Researcher: The target is a minor capsid protein from Bacillaceae: MDFLDRLKEFLQANVTLNTPIVFGILDSATSSIAIRQTPSSVLNRYSDQGKTFEFSFQVLVKDINHKKAYDTIQAIFEALDGLSNNAITSADGSFVFINCECYTLPNFVEKTTHNEYIYSSIFKAELEKGGL

The starting binder is a nanobody: QVQLQESGGGLVQAGGSLRLSCAASGTGFKILIMGWYRQAPGKEREFVATITIDGKTDYADSVKGRFTISRDNAKNTVYLQMNSLKPEDTAVYYCAVLALDLRGPYELYLYWGQGTQVTVSS

Folding the sequences together gives this model.
């Protein structure tokens, strides 16, 4: 499933970001954005009657400029919360995007020993499995 | 590490009430989401309710209007007020939390309680 790849492309095309997005873990640069799937499948509500399922993911934003870290994750939140109707399109046909909503609001995590500010937010996307 | 301590289960007559509690303890974590799941004999574990650190709640349709989830963020404690209990609510109730590790790389960990038995007699 290529959802995280398409999500990265969507955000980079539609949101003013402090730096390009990486997958998994924040990198060592003073500005970094990471996205990754969360283990939220156990805590999330599932549709067991339909074709749809929830894909939960975490967004992390790091910047040495506090306002830039906050503004970046806030802009990502505003772009994703309430997004619907195939706004993110699979390249390999593995999913159909239904909607996305914010699950935990942008929240401050820490100021690192290198004076970098880190914010985190969790989102839930509703997806349909692609054709069989 | 996060440790979970559940309490408040027991035996109750149909139409009665119980209140479950679950306290999360540990250092170096922020508890983002707390919730309750249940498992009746011979069935899969099912969702009951969750509450986020921001106070956003979600409920299974079968308990909506009868159960209320709440949390005290200062104590890292989640509560489930169960009213108008039915025999169908009989299950082991599990506390679950999604914890953010405050040290890099800020991973999310899922922790489960040991479960508390709720039995509703008709």
């Amino acid at each position: 499933m290529d959802f995280l790849d398409r999500l990265k492309e969507f955000l980079q095309a539609n949101v003013t970001l402090n730096t390009p997005i990486v997958f998994g873990i924040l990198d060592s640069a003073t500005s970094s954005i990471a996205i990754r799937q969360t283990p939220s499948s156990v805590l999330n509500r599932y549709s067991d009657q339909g074709k749809t399922f929830e894909f939960s993911f975490q967004v992390l934003v790091k910047d040495i400029n506090h306002k830039k870290a906050y503004d970046t994750i806030q802009a990502i939140f505003e772009a994703l919360d309430g997004l619907s109707n195939n706004a993110i399109t699979s390249a390999d046909g593995s999913f159909v995007f239904i909607n996305c909503e914010c699950y935990t609001l942008p929240n401050f995590v820490e100021k690192t020993t290198h004076n970098e500010y880190i914010y985190s937010s969790i989102f839930k996307a509703e997806l349909e499995k692609g054709g069989l | 590490q996060v440790q979970l301590q559940e309490s408040g289960g027991g035996l109750v007559q149909a139409g009665g009430s119980l209140r479950l509690s679950c306290a999360a303890s540990g250092t170096g974590f922020k508890i983002l989401i707390m919730g309750w799941y249940r498992q009746a004999p011979g069935k899969e574990r099912e969702f009951v309710a969750t509450i986020t650190i921001d106070g956003k709640t979600d409920y299974a349709d079968s308990v909506k209007g009868r159960f209320t989830i709440s949390r005290d963020n200062a104590k890292n404690t989640v509560y489930l007020q169960m009213n108008s209990l039915k025999p169908e609510d009989t299950a082991v109730y599990y506390c679950a939390v999604l914890a953010l590790d405050l040290r890099g790389p800020y991973e999310l960990y899922l922790y489960w309680g040991q479960g508390t038995q709720v039995t509703v007699s008709s």

How does it sit?

Modeller: Numbering sequentially along each chain, its CDR3 lays Tyr106 and Leu108 against the target's strands. CDR1 and CDR2 hydrogen-bond to the target backbone from Cys102 to Phe108, while the framework meets the target loop around Leu43. The structures and effects are all computed, with no experimental confirmation. Each variant is compared with the reference, the best binder so far, and only swaps that yield a new reference carry forward.

Researcher: What about leucine 32 to glycine with leucine 110 to arginine?

Modeller: The calculation strongly disfavors the pair and finds no reliable pose. Leu110 covered the target's Val42 and Leu43, a greasy patch that may suit arginine poorly. Leu32 made little contact, but glycine could loosen CDR1.

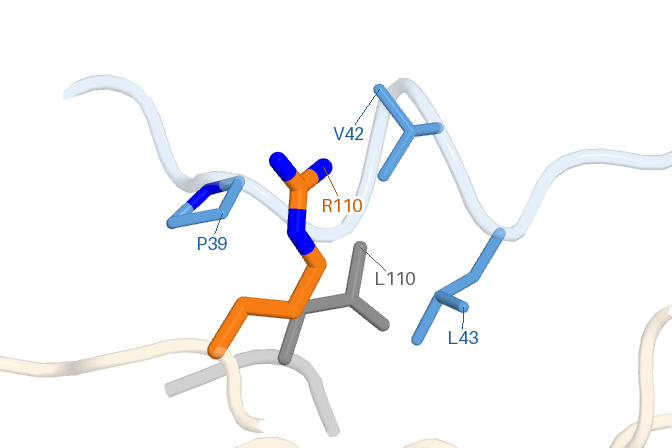
Leucine 110 (gray) to arginine (orange), with the target's Pro39, Val42 and Leu43 in blue. Here and below, any dashes link polar atoms that lie close in one sampled model; some don't hold up in repeat predictions, and the text doesn't count them.

Researcher: Aspartate 54 to asparagine, in CDR2?

Modeller: That is predicted to destabilize the complex. Both residues touch the target's Leu105 and hydrogen-bond to its backbone, so the contacts don't explain it.

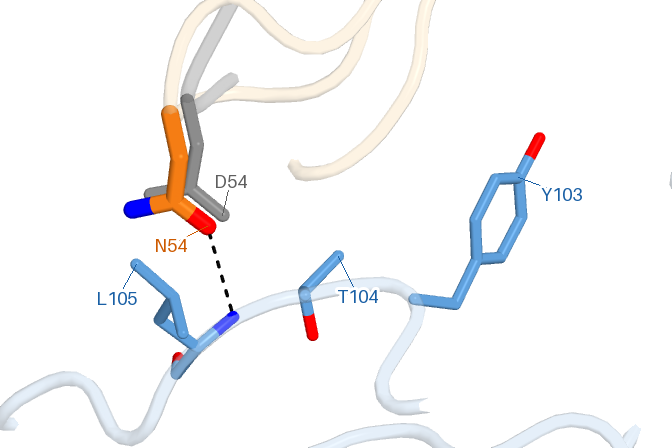
Aspartate 54 to asparagine, beside the target's Tyr103, Thr104 and Leu105.

Researcher: Lysine 30 to phenylalanine, threonine 50 to aspartate, tyrosine 106 to glutamate and leucine 108 to proline?

Modeller: Together they are heavily disfavored, and the binder's placement becomes uncertain. Tyr106 and Leu108 supplied much hydrophobic packing, and Lys30 bonded to the target's Phe108 backbone. Several losses could contribute.

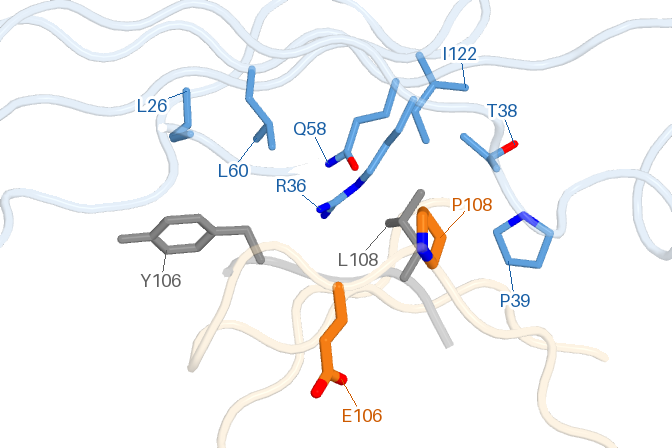
Tyrosine 106 to glutamate and leucine 108 to proline, overlaid on the earlier pose near the target's Leu26, Leu60 and Ile122.

Researcher: Aspartate 54 to glutamine with leucine 108 to threonine?

Modeller: This variant is disfavored, with no dependable pose to interpret. Threonine may be too short to replace leucine against the target's Thr38, Pro39, Gln58 and Ile122, though either swap could be responsible.

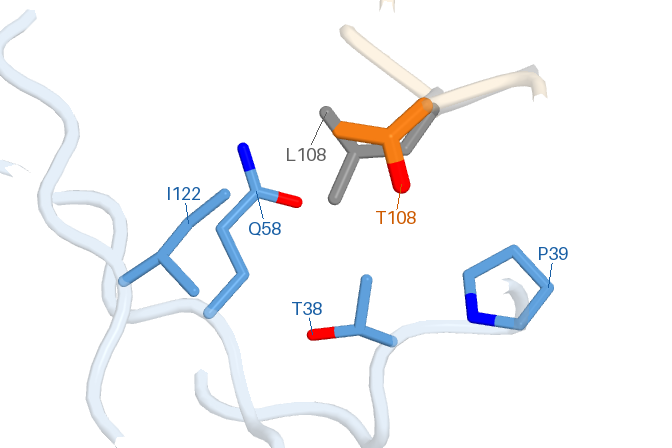
Leucine 108 to threonine, near the target's Thr38, Gln58 and Ile122.

Researcher: Lysine 30 to glutamine, in CDR1?

Modeller: The calculation favors it, making it the reference. Glutamine keeps the hydrogen bond to the target's Phe108 backbone and adds one to neighboring Asn107. An amide both donates and accepts hydrogen bonds, which probably suits that partner.

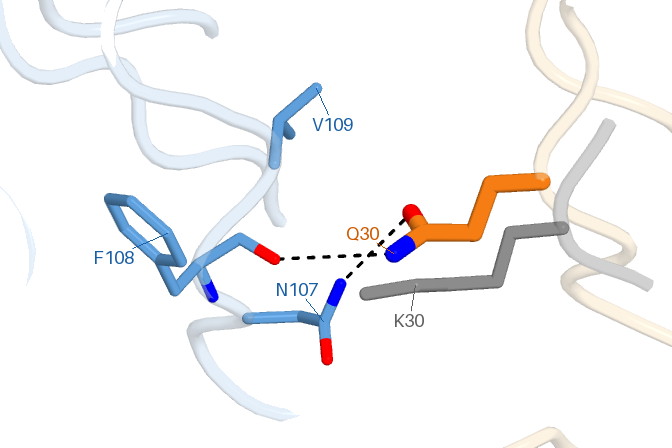
Lysine 30 to glutamine, beside the target's Asn107 and Phe108.

Researcher: Tyrosine 106 to asparagine?

Modeller: It is predicted to destabilize the complex greatly, leaving no trustworthy pose. Tyrosine nestled among the target's Leu26, Leu60, Val109 and Ile118 and hydrogen-bonded to its Glu110. A small amide presumably cannot fill that hydrophobic space.

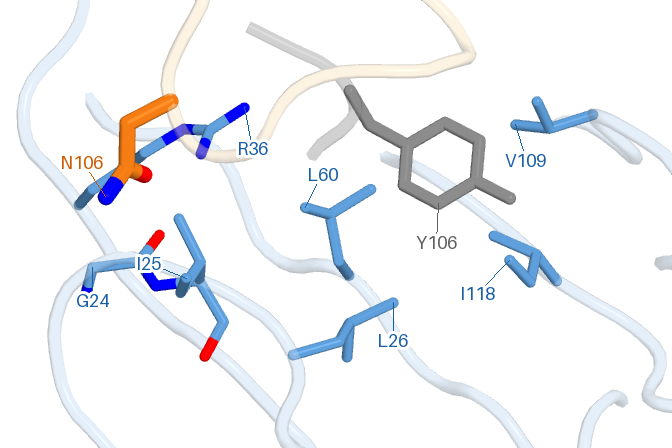
Tyrosine 106 to asparagine, overlaid on the earlier pose near the target's Leu26, Leu60 and Ile118.

Researcher: Aspartate 54 to asparagine with leucine 108 to lysine?

Modeller: These are strongly disfavored, and the pose is unresolved. Asn54 alone cost less earlier, which suggests that a charge fits poorly where Leu108 met the target's Thr38 and Gln58.

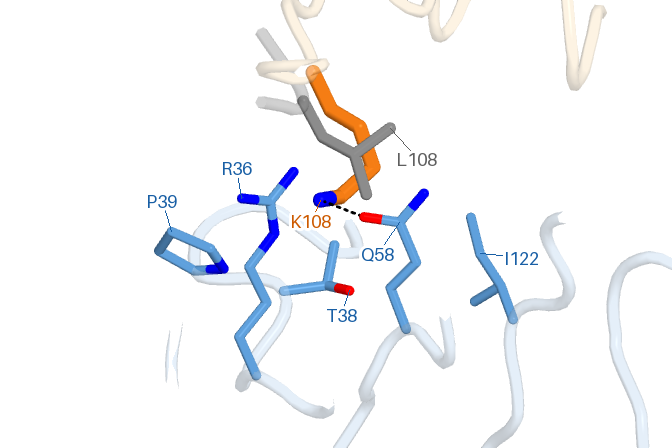
Leucine 108 to lysine, near the target's Arg36, Thr38 and Gln58.

Researcher: Leucine 100 to isoleucine and proline 105 to aspartate, both in CDR3?

Modeller: The pair is predicted to destabilize the complex. Position 100 still touches the target's Val109, and position 105 keeps the target's Ile25 and Arg36 as partners. Losing proline's rigidity might matter, but the contacts show no cause.

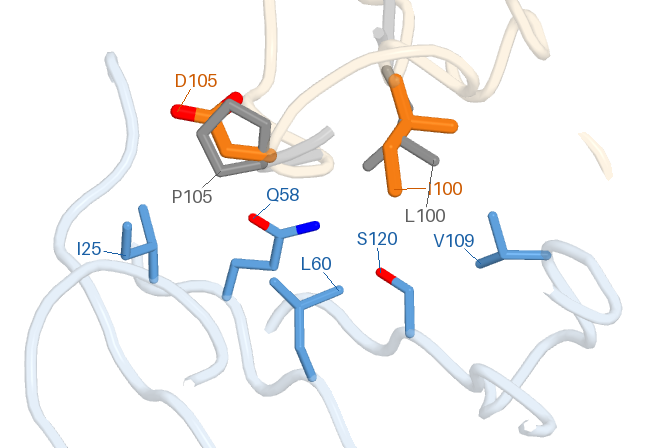
Proline 105 to aspartate and leucine 100 to isoleucine, near the target's Ile25 and Val109.

Researcher: Tyrosine 106 to glutamate by itself?

Modeller: The calculation disfavors it sharply and cannot place the binder reliably. As with asparagine, the ring's packing is presumably lost, and a negative charge would also approach the target's Glu110.

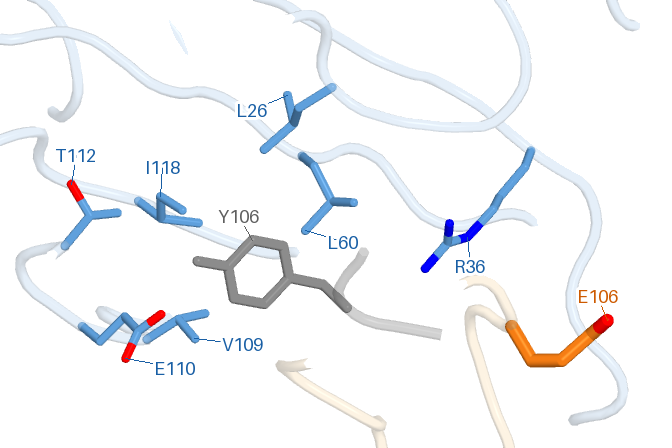
Tyrosine 106 to glutamate, overlaid on the earlier pose near the target's Leu60, Val109 and Glu110.

Researcher: And leucine 100 to isoleucine alone?

Modeller: Predicted stability is essentially unchanged, so the reference stays. Either isomer rests against the target's Val109, although binder Ile33 loses touch with the target's Leu43. This points toward Asp105 as the earlier pair's liability.

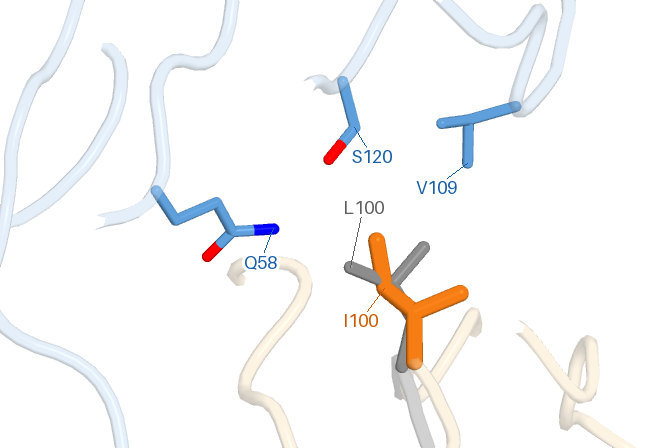
Leucine 100 to isoleucine, beside the target's Gln58, Val109 and Ser120.

Researcher: Lysine 56 to arginine, in CDR2?

Modeller: This swap is predicted to stabilize the complex and joins the reference. Lysine bonded to the target's Cys102 backbone. Arginine also reaches the target's Tyr103 backbone and lies against its Leu105, probably because the broad guanidinium group can bridge more atoms.

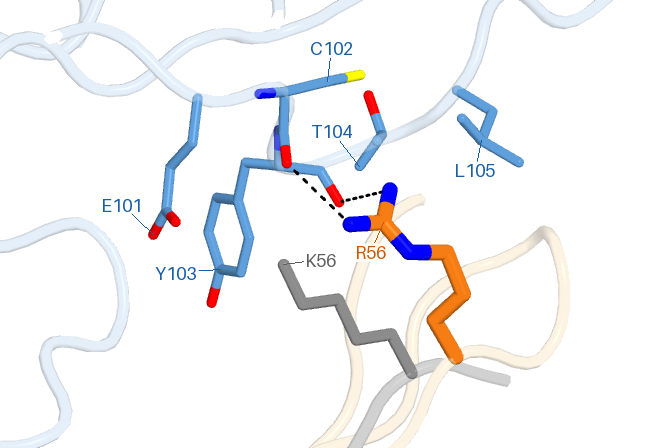
Lysine 56 to arginine, near the target's Cys102, Tyr103 and Leu105.

Researcher: Arginine 56 to valine with leucine 110 to lysine?

Modeller: That combination is strongly disfavored. Valine loses arginine's hydrogen bonds and makes no lasting contact. Lys110 trades the target's Ser41 and Leu43 for its Val42 and Ser40 backbone. The loss at 56 looks costly, but is not isolated.

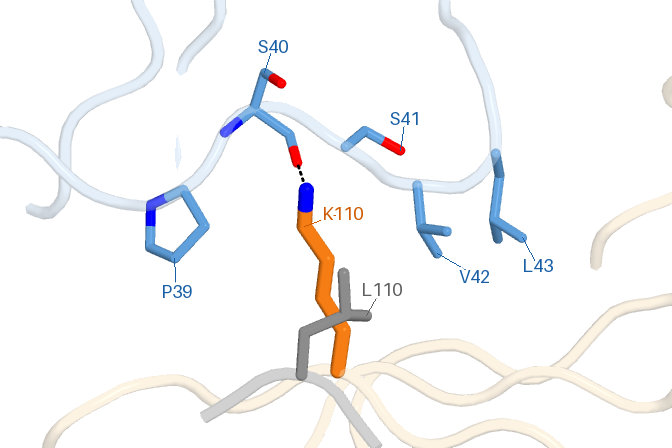
Leucine 110 to lysine, beside the target's Ser40, Val42 and Leu43.

Researcher: Threonine 52 to asparagine, aspartate 54 to asparagine, proline 105 to aspartate and leucine 110 to aspartate?

Modeller: The set is favored by the calculation, and all four carry forward. Asn52 adds a hydrogen bond to the target's Tyr103 backbone. Asp110 gives up the target's Leu43 but bonds to its Ser40 and Ser41 backbone, while binder Arg56 gains a salt bridge with the target's Glu101. Asn54 keeps its contacts, and Asp105's backbone bonds to the target's Arg36. Those two appeared in disfavored variants, so they may be passengers; no single swap can be credited.

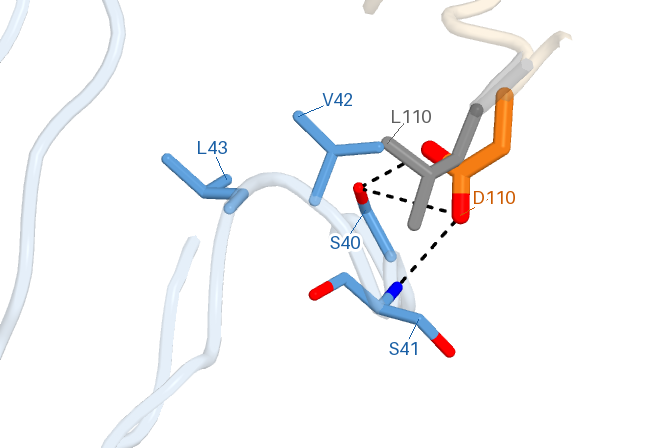
Leucine 110 to aspartate, beside the target's Ser40, Ser41 and Val42.

Researcher: Glutamine 30 back to lysine?

Modeller: Reverting is predicted to destabilize the complex. The bond to the target's Asn107 disappears while the one to its Phe108 backbone remains, supporting the amide's value.

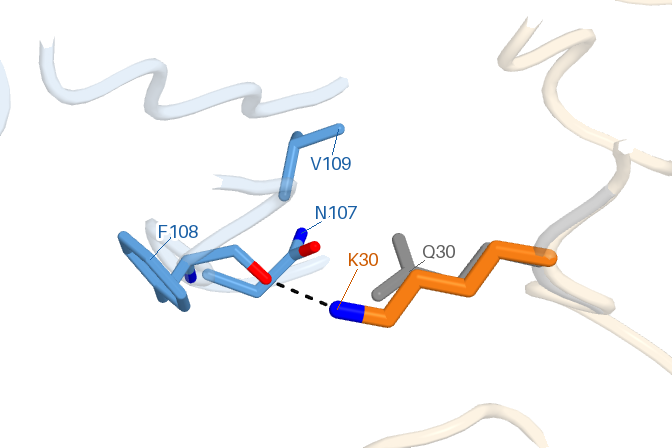
Glutamine 30 to lysine, near the target's Asn107 and Phe108.

Researcher: Leucine 108 to threonine on its own?

Modeller: The calculation disfavors it. Threonine only grazes the target's Thr38, Gln58 and Ile122, where leucine fitted closely, so nonpolar reach seems important.

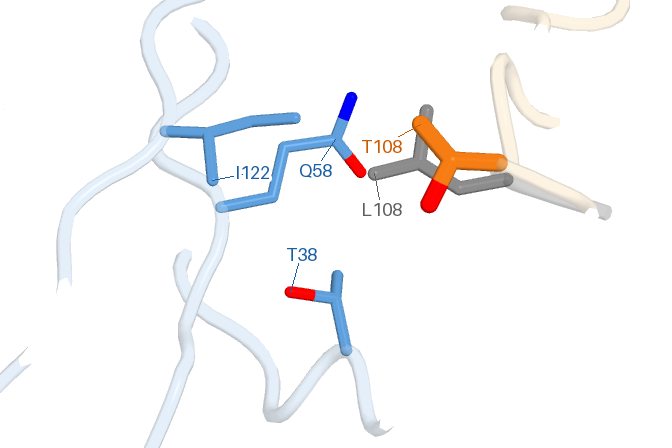
Leucine 108 to threonine, beside the target's Thr38, Gln58 and Ile122.

Researcher: Asparagine 54 to isoleucine with leucine 98 to valine?

Modeller: A large destabilization is predicted. Ile54 still touches the target's Leu105 but loses the hydrogen bond to its backbone, while CDR3's Val98 retains contact with the target's Val42. The missing bond is a plausible cause, though the effects aren't separated.

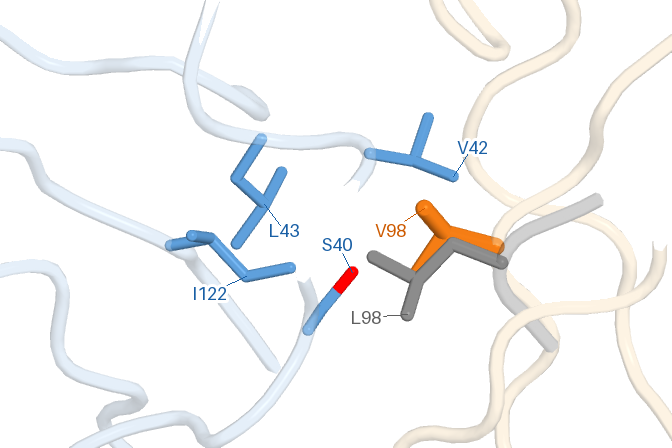
Leucine 98 to valine, near the target's Val42 and Leu43.

Researcher: Isoleucine 33 to valine with glutamate 107 to tyrosine?

Modeller: This variant is favored and becomes the reference. In CDR1, Val33 preserves contact with the target's Val42 and Tyr103. In CDR3, Glu107 hardly reached the target's Arg36, whereas tyrosine lies against both that residue and Ile25. Binder Ile53 also meets the target's Thr104. The ring's added surface may explain the gain, but neither swap appears alone.

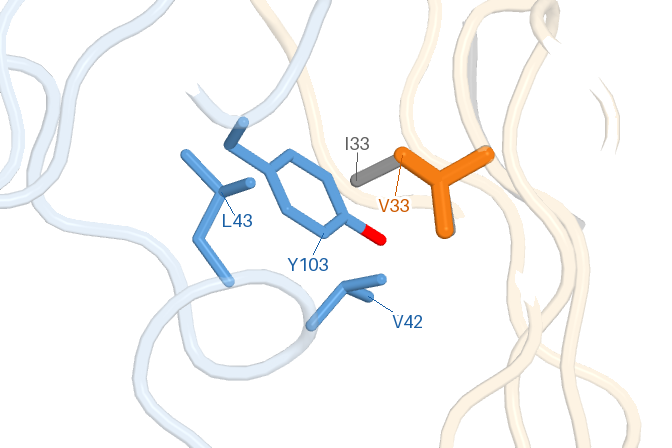
Isoleucine 33 to valine, near the target's Val42, Leu43 and Tyr103.

Researcher: Which design is best overall?

Modeller: That latest reference, strongly favored over the start and with a confidently predicted interface: QVQLQESGGGLVQAGGSLRLSCAASGTGFQILVMGWYRQAPGKEREFVATININGRTDYADSVKGRFTISRDNAKNTVYLQMNSLKPEDTAVYYCAVLALDLRGDYYLYDYWGQGTQVTVSS

It carries Gln30, Val33, Asn52, Asn54, Arg56, Asp105, Tyr107 and Asp110.

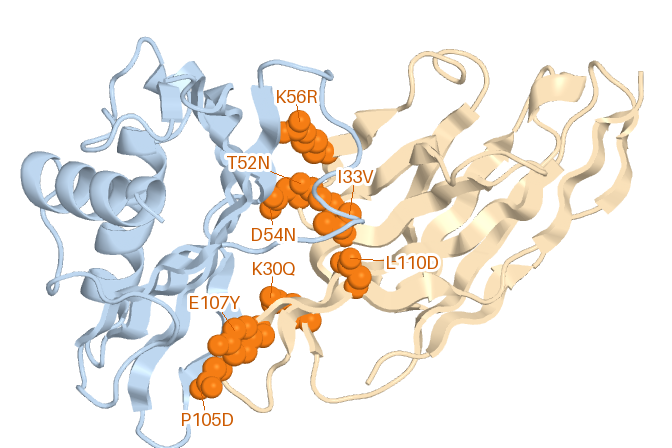
The final complex, with the target pale blue, the binder pale orange and side chains differing from the start as orange spheres.

Researcher: What does this target want from a binder?

Modeller: The predictions favor a CDR3 anchored by aromatic Tyr106 in the target's hydrophobic patch and by nonpolar Leu108 nearby. Around these, they favor hydrogen bonding to the target's stretch from Cys102 to Phe108: glutamine at binder position 30, arginine at 56 and a short polar residue at 54. Asn52, Tyr107 and Asp110 have support only in combination, and position 100 accepts leucine or isoleucine. They argue against small or charged replacements at 106 and 108 and, less certainly, against branched hydrophobic residues at 54 and 56 or positive charge at 110.